Substitutions in a nanobody directed at yeast YDL144C

A glutamate at the end of a helix, followed directly by a loop glycine, marked the site studied on YDL144C, an uncharacterized protein of Saccharomyces cerevisiae. All structures and effects on binding were computed by a model rather than measured.

Target sequence: MSRILVIGAGGVGVITALSLWLKKESDVSLVVRSDYDRVLKHGYTIESCDYGRLEGWRPHHIYSSVEDAASAADNQGYNYIVVTTKNIIDGPVNSRVSNIIRPVLEKNKELHGPQLTTHILLVQNGIDIEKEIWAEFPREQYRYTVLSGIQLIGSTKIGSGHISQVGQDHLSCGAFDPQDAAAIQAANDFVRMYSNEGQNFVEFDPRVRYSRWKKLLYNAAINTSTALVGLDVPRCLEFGVNKKSTEIEVFHPAMREIIAIAASEGIIIEEEFITMFTEITRKKVFKPSMCVDCEKGQLMELEVILGNPIRIAKRNGVATPTLSILYNLLVLVQAKLKERKGLLKFDEKTATLVDE

Starting nanobody (VHH) sequence: EVQLVESGGGLVKPGGSLRLSCAASGFTFSDYAASWFRQAPGKEREFVSAISSGGRTVYADSVKGRFTISRDNAKNSLYLQMNSLRAEDTAVYYCAAKTPKTYKWGQYDYWGQGTLVTVSS

The predicted pose of the binder on its target:
Amino acid sequence: MSRILVIGAGGVGVITALSLWLKKESDVSLVVRSDYDRVLKHGYTIESCDYGRLEGWRPHHIYSSVEDAASAADNQGYNYIVVTTKNIIDGPVNSRVSNIIRPVLEKNKELHGPQLTTHILLVQNGIDIEKEIWAEFPREQYRYTVLSGIQLIGSTKIGSGHISQVGQDHLSCGAFDPQDAAAIQAANDFVRMYSNEGQNFVEFDPRVRYSRWKKLLYNAAINTSTALVGLDVPRCLEFGVNKKSTEIEVFHPAMREIIAIAASEGIIIEEEFITMFTEITRKKVFKPSMCVDCEKGQLMELEVILGNPIRIAKRNGVATPTLSILYNLLVLVQAKLKERKGLLKFDEKTATLVDE
Amino acid sequence: EVQLVESGGGLVKPGGSLRLSCAASGFTFSDYAASWFRQAPGKEREFVSAISSGGRTVYADSVKGRFTISRDNAKNSLYLQMNSLRAEDTAVYYCAAKTPKTYKWGQYDYWGQGTLVTVSS
Repeated sequence: MSRILVIGAGGVGVITALSLWLKKESDVSLVVRSDYDRVLKHGYTIESCDYGRLEGWRPHHIYSSVEDAASAADNQGYNYIVVTTKNIIDGPVNSRVSNIIRPVLEKNKELHGPQLTTHILLVQNGIDIEKEIWAEFPREQYRYTVLSGIQLIGSTKIGSGHISQVGQDHLSCGAFDPQDAAAIQAANDFVRMYSNEGQNFVEFDPRVRYSRWKKLLYNAAINTSTALVGLDVPRCLEFGVNKKSTEIEVFHPAMREIIAIAASEGIIIEEEFITMFTEITRKKVFKPSMCVDCEKGQLMELEVILGNPIRIAKRNGVATPTLSILYNLLVLVQAKLKERKGLLKFDEKTATLVDE
Repeated sequence: EVQLVESGGGLVKPGGSLRLSCAASGFTFSDYAASWFRQAPGKEREFVSAISSGGRTVYADSVKGRFTISRDNAKNSLYLQMNSLRAEDTAVYYCAAKTPKTYKWGQYDYWGQGTLVTVSS
């Protein structure tokens, strides 16, 4: 019925494709890059707290690239594009979401013109992530909606073709534009297609901007701090001066700054969430996703989690002393990661950046 | 016709107090988040305080503890009580309102014309 392309085959993307496949209401395609040949031959091994153990599993279609998915001979156009990749806007240009999805939007337009509306679901962290889509795809030329997916799931690729899900799947899905009736309907349809009768939790989100700013309290204060120092949350809290300085001098001030920035955009987040987010992982020995990405040598979602709110703060005249220090130190960590990946080169003889 | 009209600005000595009012008309004010911004001469407009439709408040650090935002939905009015005023509080103060029901980047839906506050010896 609905044709769905899932882009990104990490822990989140594979479980997303599995949940849609199990519901048996969708034709599910998955873009599998480095693991393509192994998954084509052997399928996935999945160990899921929600869905059980599967061996040799594949969605209905797999592709090695988005370009291949778009150009497939039997492609009748995708109703949904689900983007589960990290959003690294300061990374390589070909990793930009607009560039990743462009081949599918162009093919949908070629095949159907205005008759097919493409629903773009962004399952990525941060704020202002939809702006690139609006800027790059003029509405007079393309028929699409932009949906928000906030997914809380403990799912990890632990080997080629091997996924371990230890945290229950929780998805909140809504429209970035709350006045876009087509987007609202598409979000509700996705909730229905994703729901697996009590095996997961999925809900419609009527206040996408509020939800993303609220989650940002944790991401901008805790993900960033843990990534900077390479520690889990309990260690950050226990190692502070008098076991208090981390939350009092770092986490809480950063969260208060986010609340002020959101308020300067007309979004009022309750201060009680400062305590709630500080406490939810105090006793859970794990590292937030940004810390994990950094330790794996992968680029961080730095701009959508810190850069974007700081730019809003500057525009609206909101002071961000805590967020700015975190951001500027993490810019150096991101540059270090880029250097290790060959995306940035420093000339040690001249002590200058070589960027051509 | 939608209007936000600020009043209560004026000249006041450092350490003094002033109460700003904003009268709203032409829309259902009680459904909106409301905010005060200010703009000093030669500077960018800056956020001062906001209040939700349900009365939850947020303050910029520079004014926290000195300013109090409040609203009276029966009178369609927003207030800013400013205490312990300082020279750096000198600015034109603007009232703004935003519906939670529309999508607009970085903008309140309606703005007033502003009222001047001067803090000087």

Residues were numbered sequentially along each chain, not by an antibody scheme. Initially, the binder's CDR3 loop covered that glutamate, target Glu265, while CDR2 and the framework lay against target Ala263 and Ile268. Each design was made from the best one so far, called the reference.

1. Thr102→Met, Tyr103→Thr, Gly106→Ile and Gln107→Arg, all in CDR3, made predicted binding far weaker. Binder Tyr103 had hydrogen-bonded to target Glu130 and rested against Phe176, Asp177 and Arg209, whereas the shorter threonine only grazed the surface. Binder position 106 lost its backbone hydrogen bond to target Glu265. Arg107 formed a salt bridge with that glutamate but approached the target's positively charged Lys131, Arg209 and Arg315. The whole binder also shifted, so no single substitution could be blamed, and none was kept.

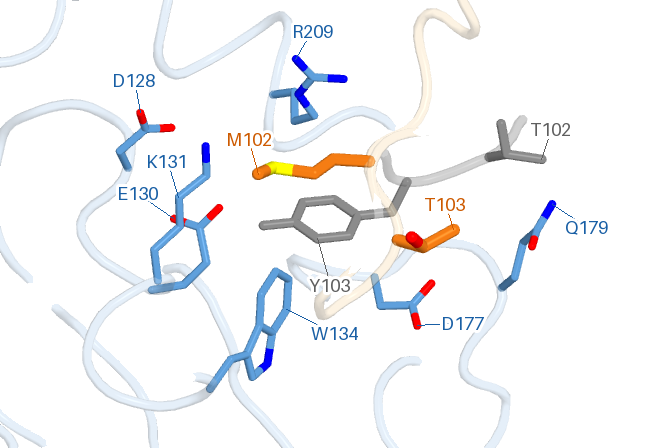
Tyr103→Thr and Thr102→Met, with old side chains in gray, new ones in orange and target residues, including Glu130, Lys131 and Arg209, in blue. The close-ups each come from a single predicted structure, whose polar contacts are dashed; a bond that most other predictions lack is treated as absent in the text.

2. With Ala50→Ile and Arg56→Tyr in CDR2, and Thr102→Ile and Tyr103→Phe in CDR3, predicted affinity fell sharply. The substitutions removed the charge that had paired with target Glu272 and the hydroxyl available to Glu130, and added bulk beside Ala263. The model could not place this binder reliably, leaving the cause unresolved. The starting design remained the reference.

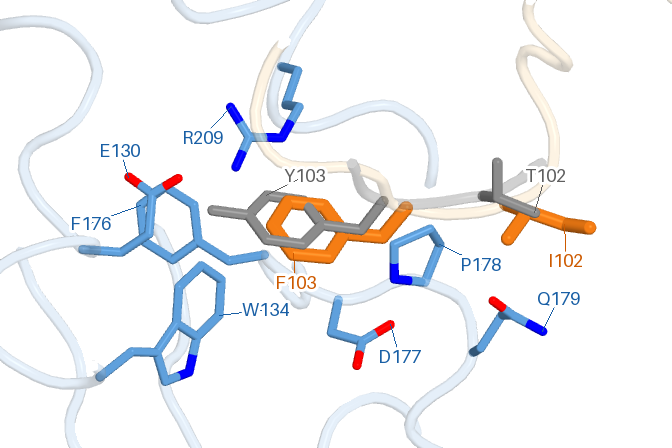
Tyr103→Phe and Thr102→Ile, shown with target Glu130, Phe176, Asp177 and Gln179.

3. Ser35→Ala in CDR1, with Lys104→Leu and Tyr108→Trp in CDR3, was predicted to weaken binding. Binder position 104 lost its backbone hydrogen bond to target Arg209. Tyr108 had hydrogen-bonded to the target backbone at Ala263 and Gly266; tryptophan bonded at Ser264 instead and covered Ser264 through Gly266. Binder position 35 had no lasting contact in either form. The design was set aside.

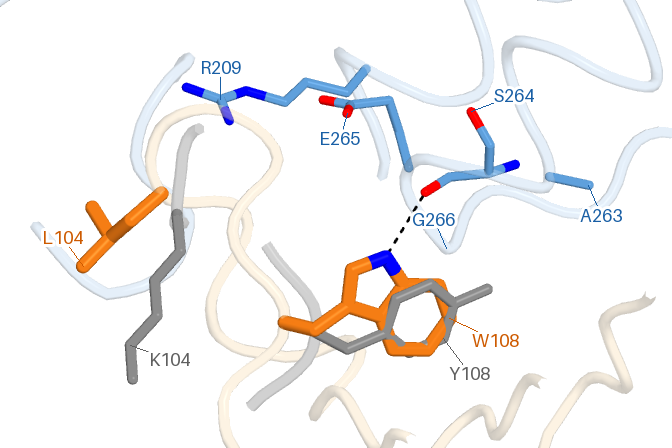
Tyr108→Trp and Lys104→Leu, with target Arg209 and Ala263 through Gly266.

4. When Ser35→Ala and Tyr108→Trp were combined with framework Asp61→Glu and CDR3 Thr99→Asn, predicted affinity rose. Of these four residues only Trp108 engaged the target, again laying its broad ring over Ser264 through Gly266 and bonding to the Ser264 backbone. It was a plausible contributor, though not isolated, and the contrast with design 3 cast suspicion on Lys104→Leu. This design became the reference.

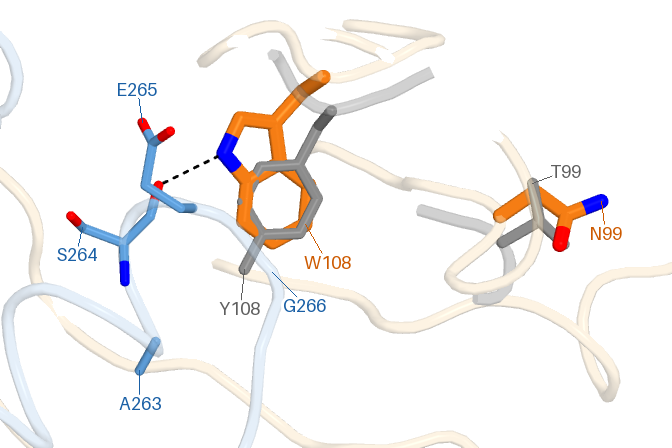
Tyr108→Trp and Thr99→Asn, with target Ala263 through Gly266.

5. Asp31→Ser in CDR1 left predicted binding about the same. Neither side chain held a contact with the target, consistent with the charge here mattering little. A few contacts elsewhere were lost without evident cost, and the reference stood.

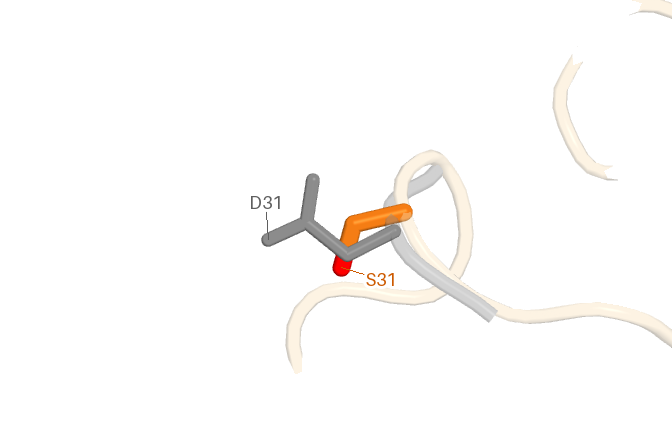
Asp31→Ser, with no target residue near enough to be drawn.

6. Lys98→Arg in CDR3 made the nanobody less likely to bind, by the model. Arginine added a hydrogen bond to the backbone of target Glu265 but, like lysine, placed a positive charge near target Arg209. Binder Tyr103 meanwhile lost contact with target Phe176 and Pro178, as did binder Phe37 with target Ser264. These losses may have outweighed the new bond, and lysine was retained.

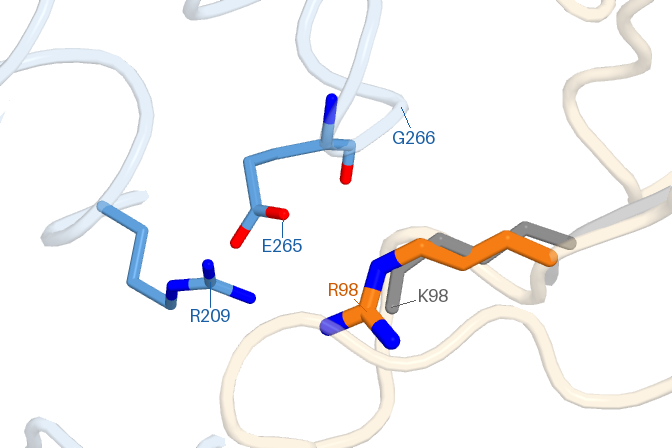
Lys98→Arg beside target Arg209, Glu265 and Gly266.

7. Gly106→His in CDR3 was predicted to strengthen binding slightly. Glycine had offered only a backbone hydrogen bond to target Glu265. Histidine bonded to both Asp128 and Glu265 of the target and lay against Glu265, Ile312 and Arg315. A polar, largely uncharged ring probably suited this patch of mixed charge, and the design became the reference.

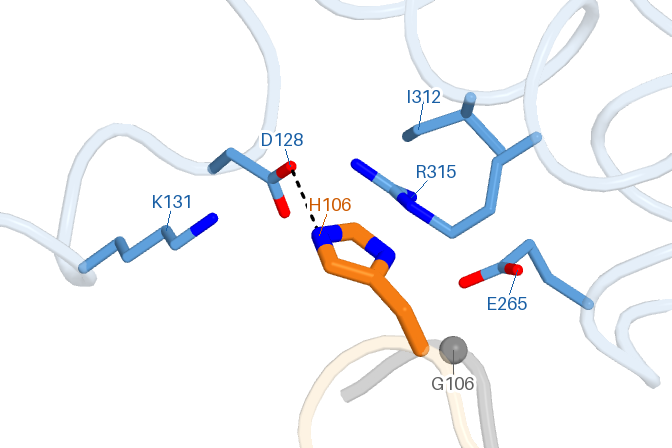
Gly106→His among target Asp128, Glu265, Ile312 and Arg315.

8. Predicted affinity was essentially unchanged by Arg56→Asn with His106→Ser. Asparagine gave up the arginine's salt bridge, made in this reference with target Glu270. Serine lacked the ring's packing but hydrogen-bonded to target Glu265 and Arg315. The salt bridge thus appeared dispensable and a small polar residue tolerable, although opposing effects could have cancelled. Neither substitution was carried forward.

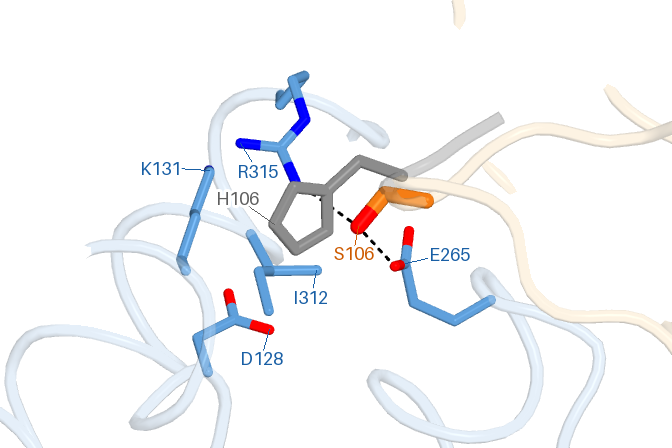
His106→Ser, with target Asp128, Glu265 and Arg315.

9. The framework reversion Glu61→Asp made no appreciable difference to predicted binding. Neither acid made a persistent target contact, and the result suggested that the gain in design 4 had come from its other substitutions. The reference kept Glu61.

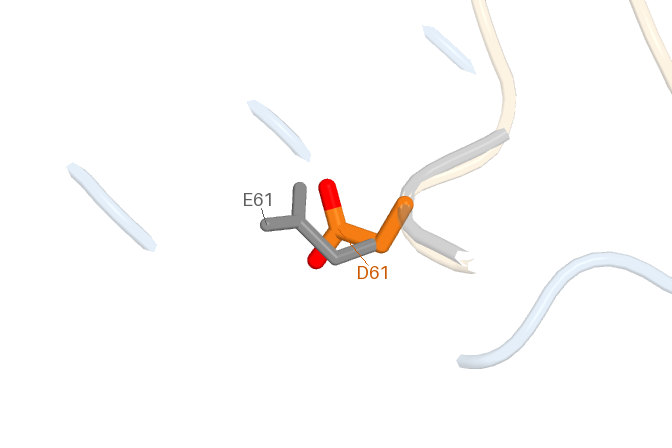
Glu61→Asp, with no target residue close enough to show.

10. Predicted binding was much weaker after Lys104→Pro and His106→Gly. Glycine gave up the histidine's hydrogen bonds and packing, and binder Phe47 lost a backbone hydrogen bond to target Gly317. Because histidine had brought only a slight gain, the large drop pointed toward proline or the combination. Binder position 104 had no stable contact before or after, so proline may have acted by constraining the loop. Both substitutions were discarded.

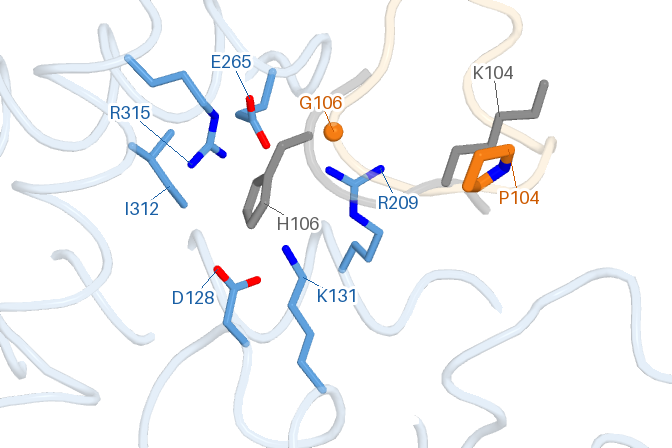
His106→Gly and Lys104→Pro, with target Asp128, Arg209, Glu265 and Arg315.

11. With Trp105→Phe in CDR3, predicted affinity held roughly level. The smaller ring preserved the contacts with target Lys131 and Trp134 and also reached Asp128 and Glu130. Either aromatic side chain seemed able to cover this surface, and tryptophan stayed.

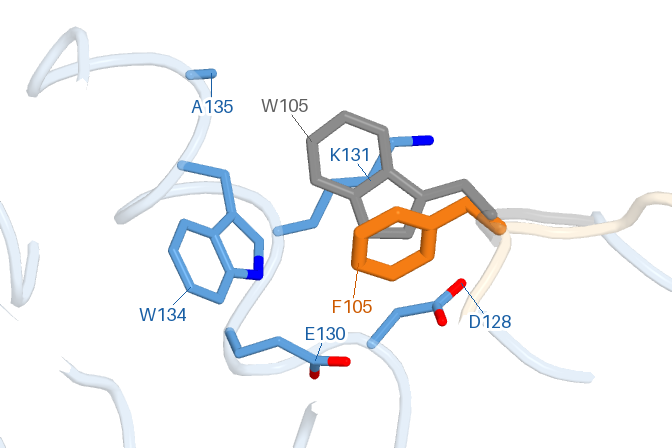
Trp105→Phe against target Asp128, Glu130, Lys131 and Trp134.

12. Ala33→Val in CDR1, paired with Lys98→Arg, made predicted binding stronger. Alanine had only brushed target Gly266, whereas the branched, nonpolar valine packed against both Gly266 and Ile268. Binder Arg98 sat near the like charge of target Arg209 and lacked the bond to the Glu265 backbone that lysine made in this reference. Since arginine alone had been unfavorable in design 6, valine was the likelier source of the gain, though it was never tested separately. Both entered the reference.

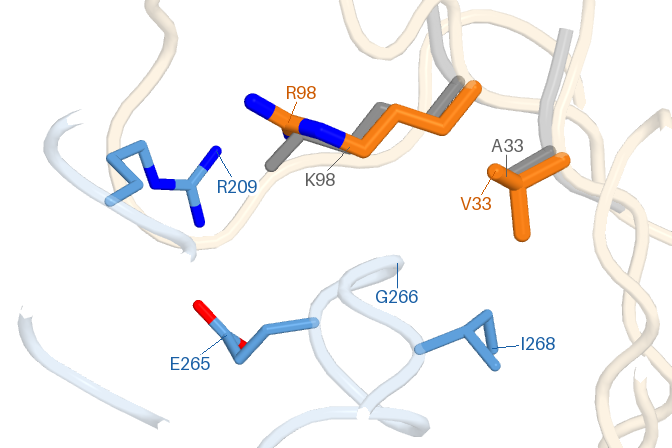
Lys98→Arg and Ala33→Val, with target Arg209, Glu265, Gly266 and Ile268.

13. Lys101→Leu in CDR3 had little effect on predicted affinity. Both side chains merely skimmed target Pro178 and Gln179, so leucine probably found little surface to bury. It was not adopted.

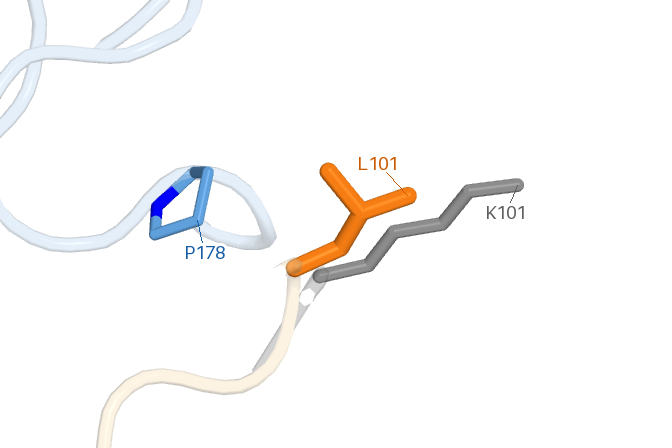
Lys101→Leu near target Pro178.

14. On introducing His106→Asp, predicted affinity fell. Aspartate formed salt bridges with target Lys131 and Arg315, but put a negative charge beside Asp128 and Glu265, the histidine's former hydrogen-bond partners. Binder Tyr103 also lost contact with target Trp134 and Phe176. Repulsion and disturbed packing may together have outweighed the salt bridges, and histidine was kept.

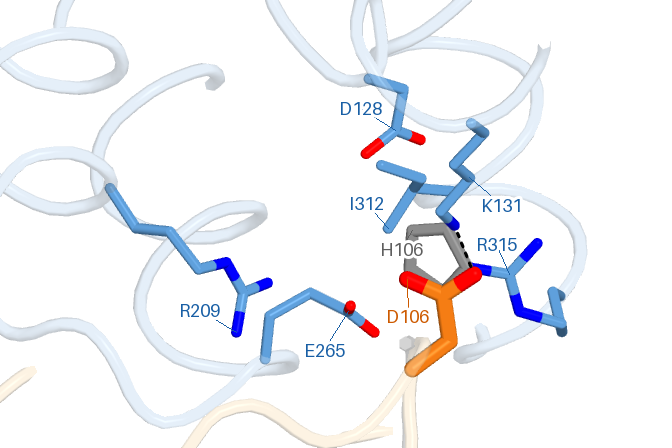
His106→Asp among target Asp128, Lys131, Glu265 and Arg315.

Design 12 was the best overall, with a confidently modelled interface and far stronger predicted binding than the start. It carried Ala33→Val, Ser35→Ala, Asp61→Glu, Lys98→Arg, Thr99→Asn, Gly106→His and Tyr108→Trp.

Final sequence: EVQLVESGGGLVKPGGSLRLSCAASGFTFSDYVAAWFRQAPGKEREFVSAISSGGRTVYAESVKGRFTISRDNAKNSLYLQMNSLRAEDTAVYYCAARNPKTYKWHQWDYWGQGTLVTVSS

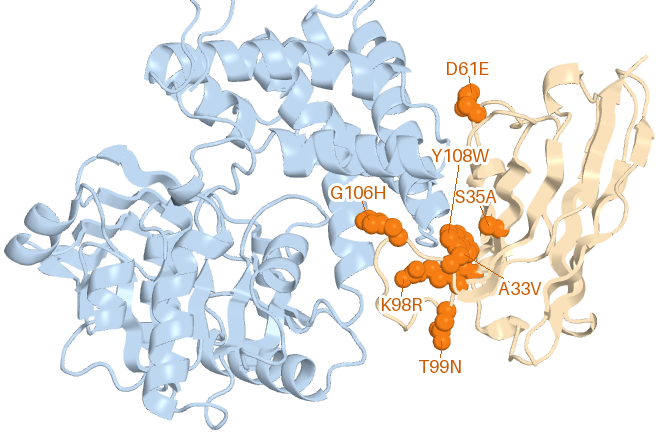
The final complex, with the target in pale blue, the binder in pale orange and side chains differing from the start as orange spheres.

Overall, the predictions favored a binder that covered target Ala263 through Ile268 with nonpolar and aromatic side chains: Val33 and Trp108, each introduced alongside other substitutions, and the unvaried Phe37, Phe47 and Val58. Near target Glu130 and Trp134, the better designs retained binder Tyr103 and accepted tryptophan or phenylalanine at 105. At binder position 106, facing both acids and bases, the model leaned toward an uncharged hydrogen-bonding residue such as histidine, while positions 31, 61 and 101 tolerated the changes tried. The predictions argued against aspartate at 106 and arginine introduced alone at 98 and, less certainly because several substitutions came together, against isoleucine at 106, proline or leucine at 104, and replacement of Tyr103.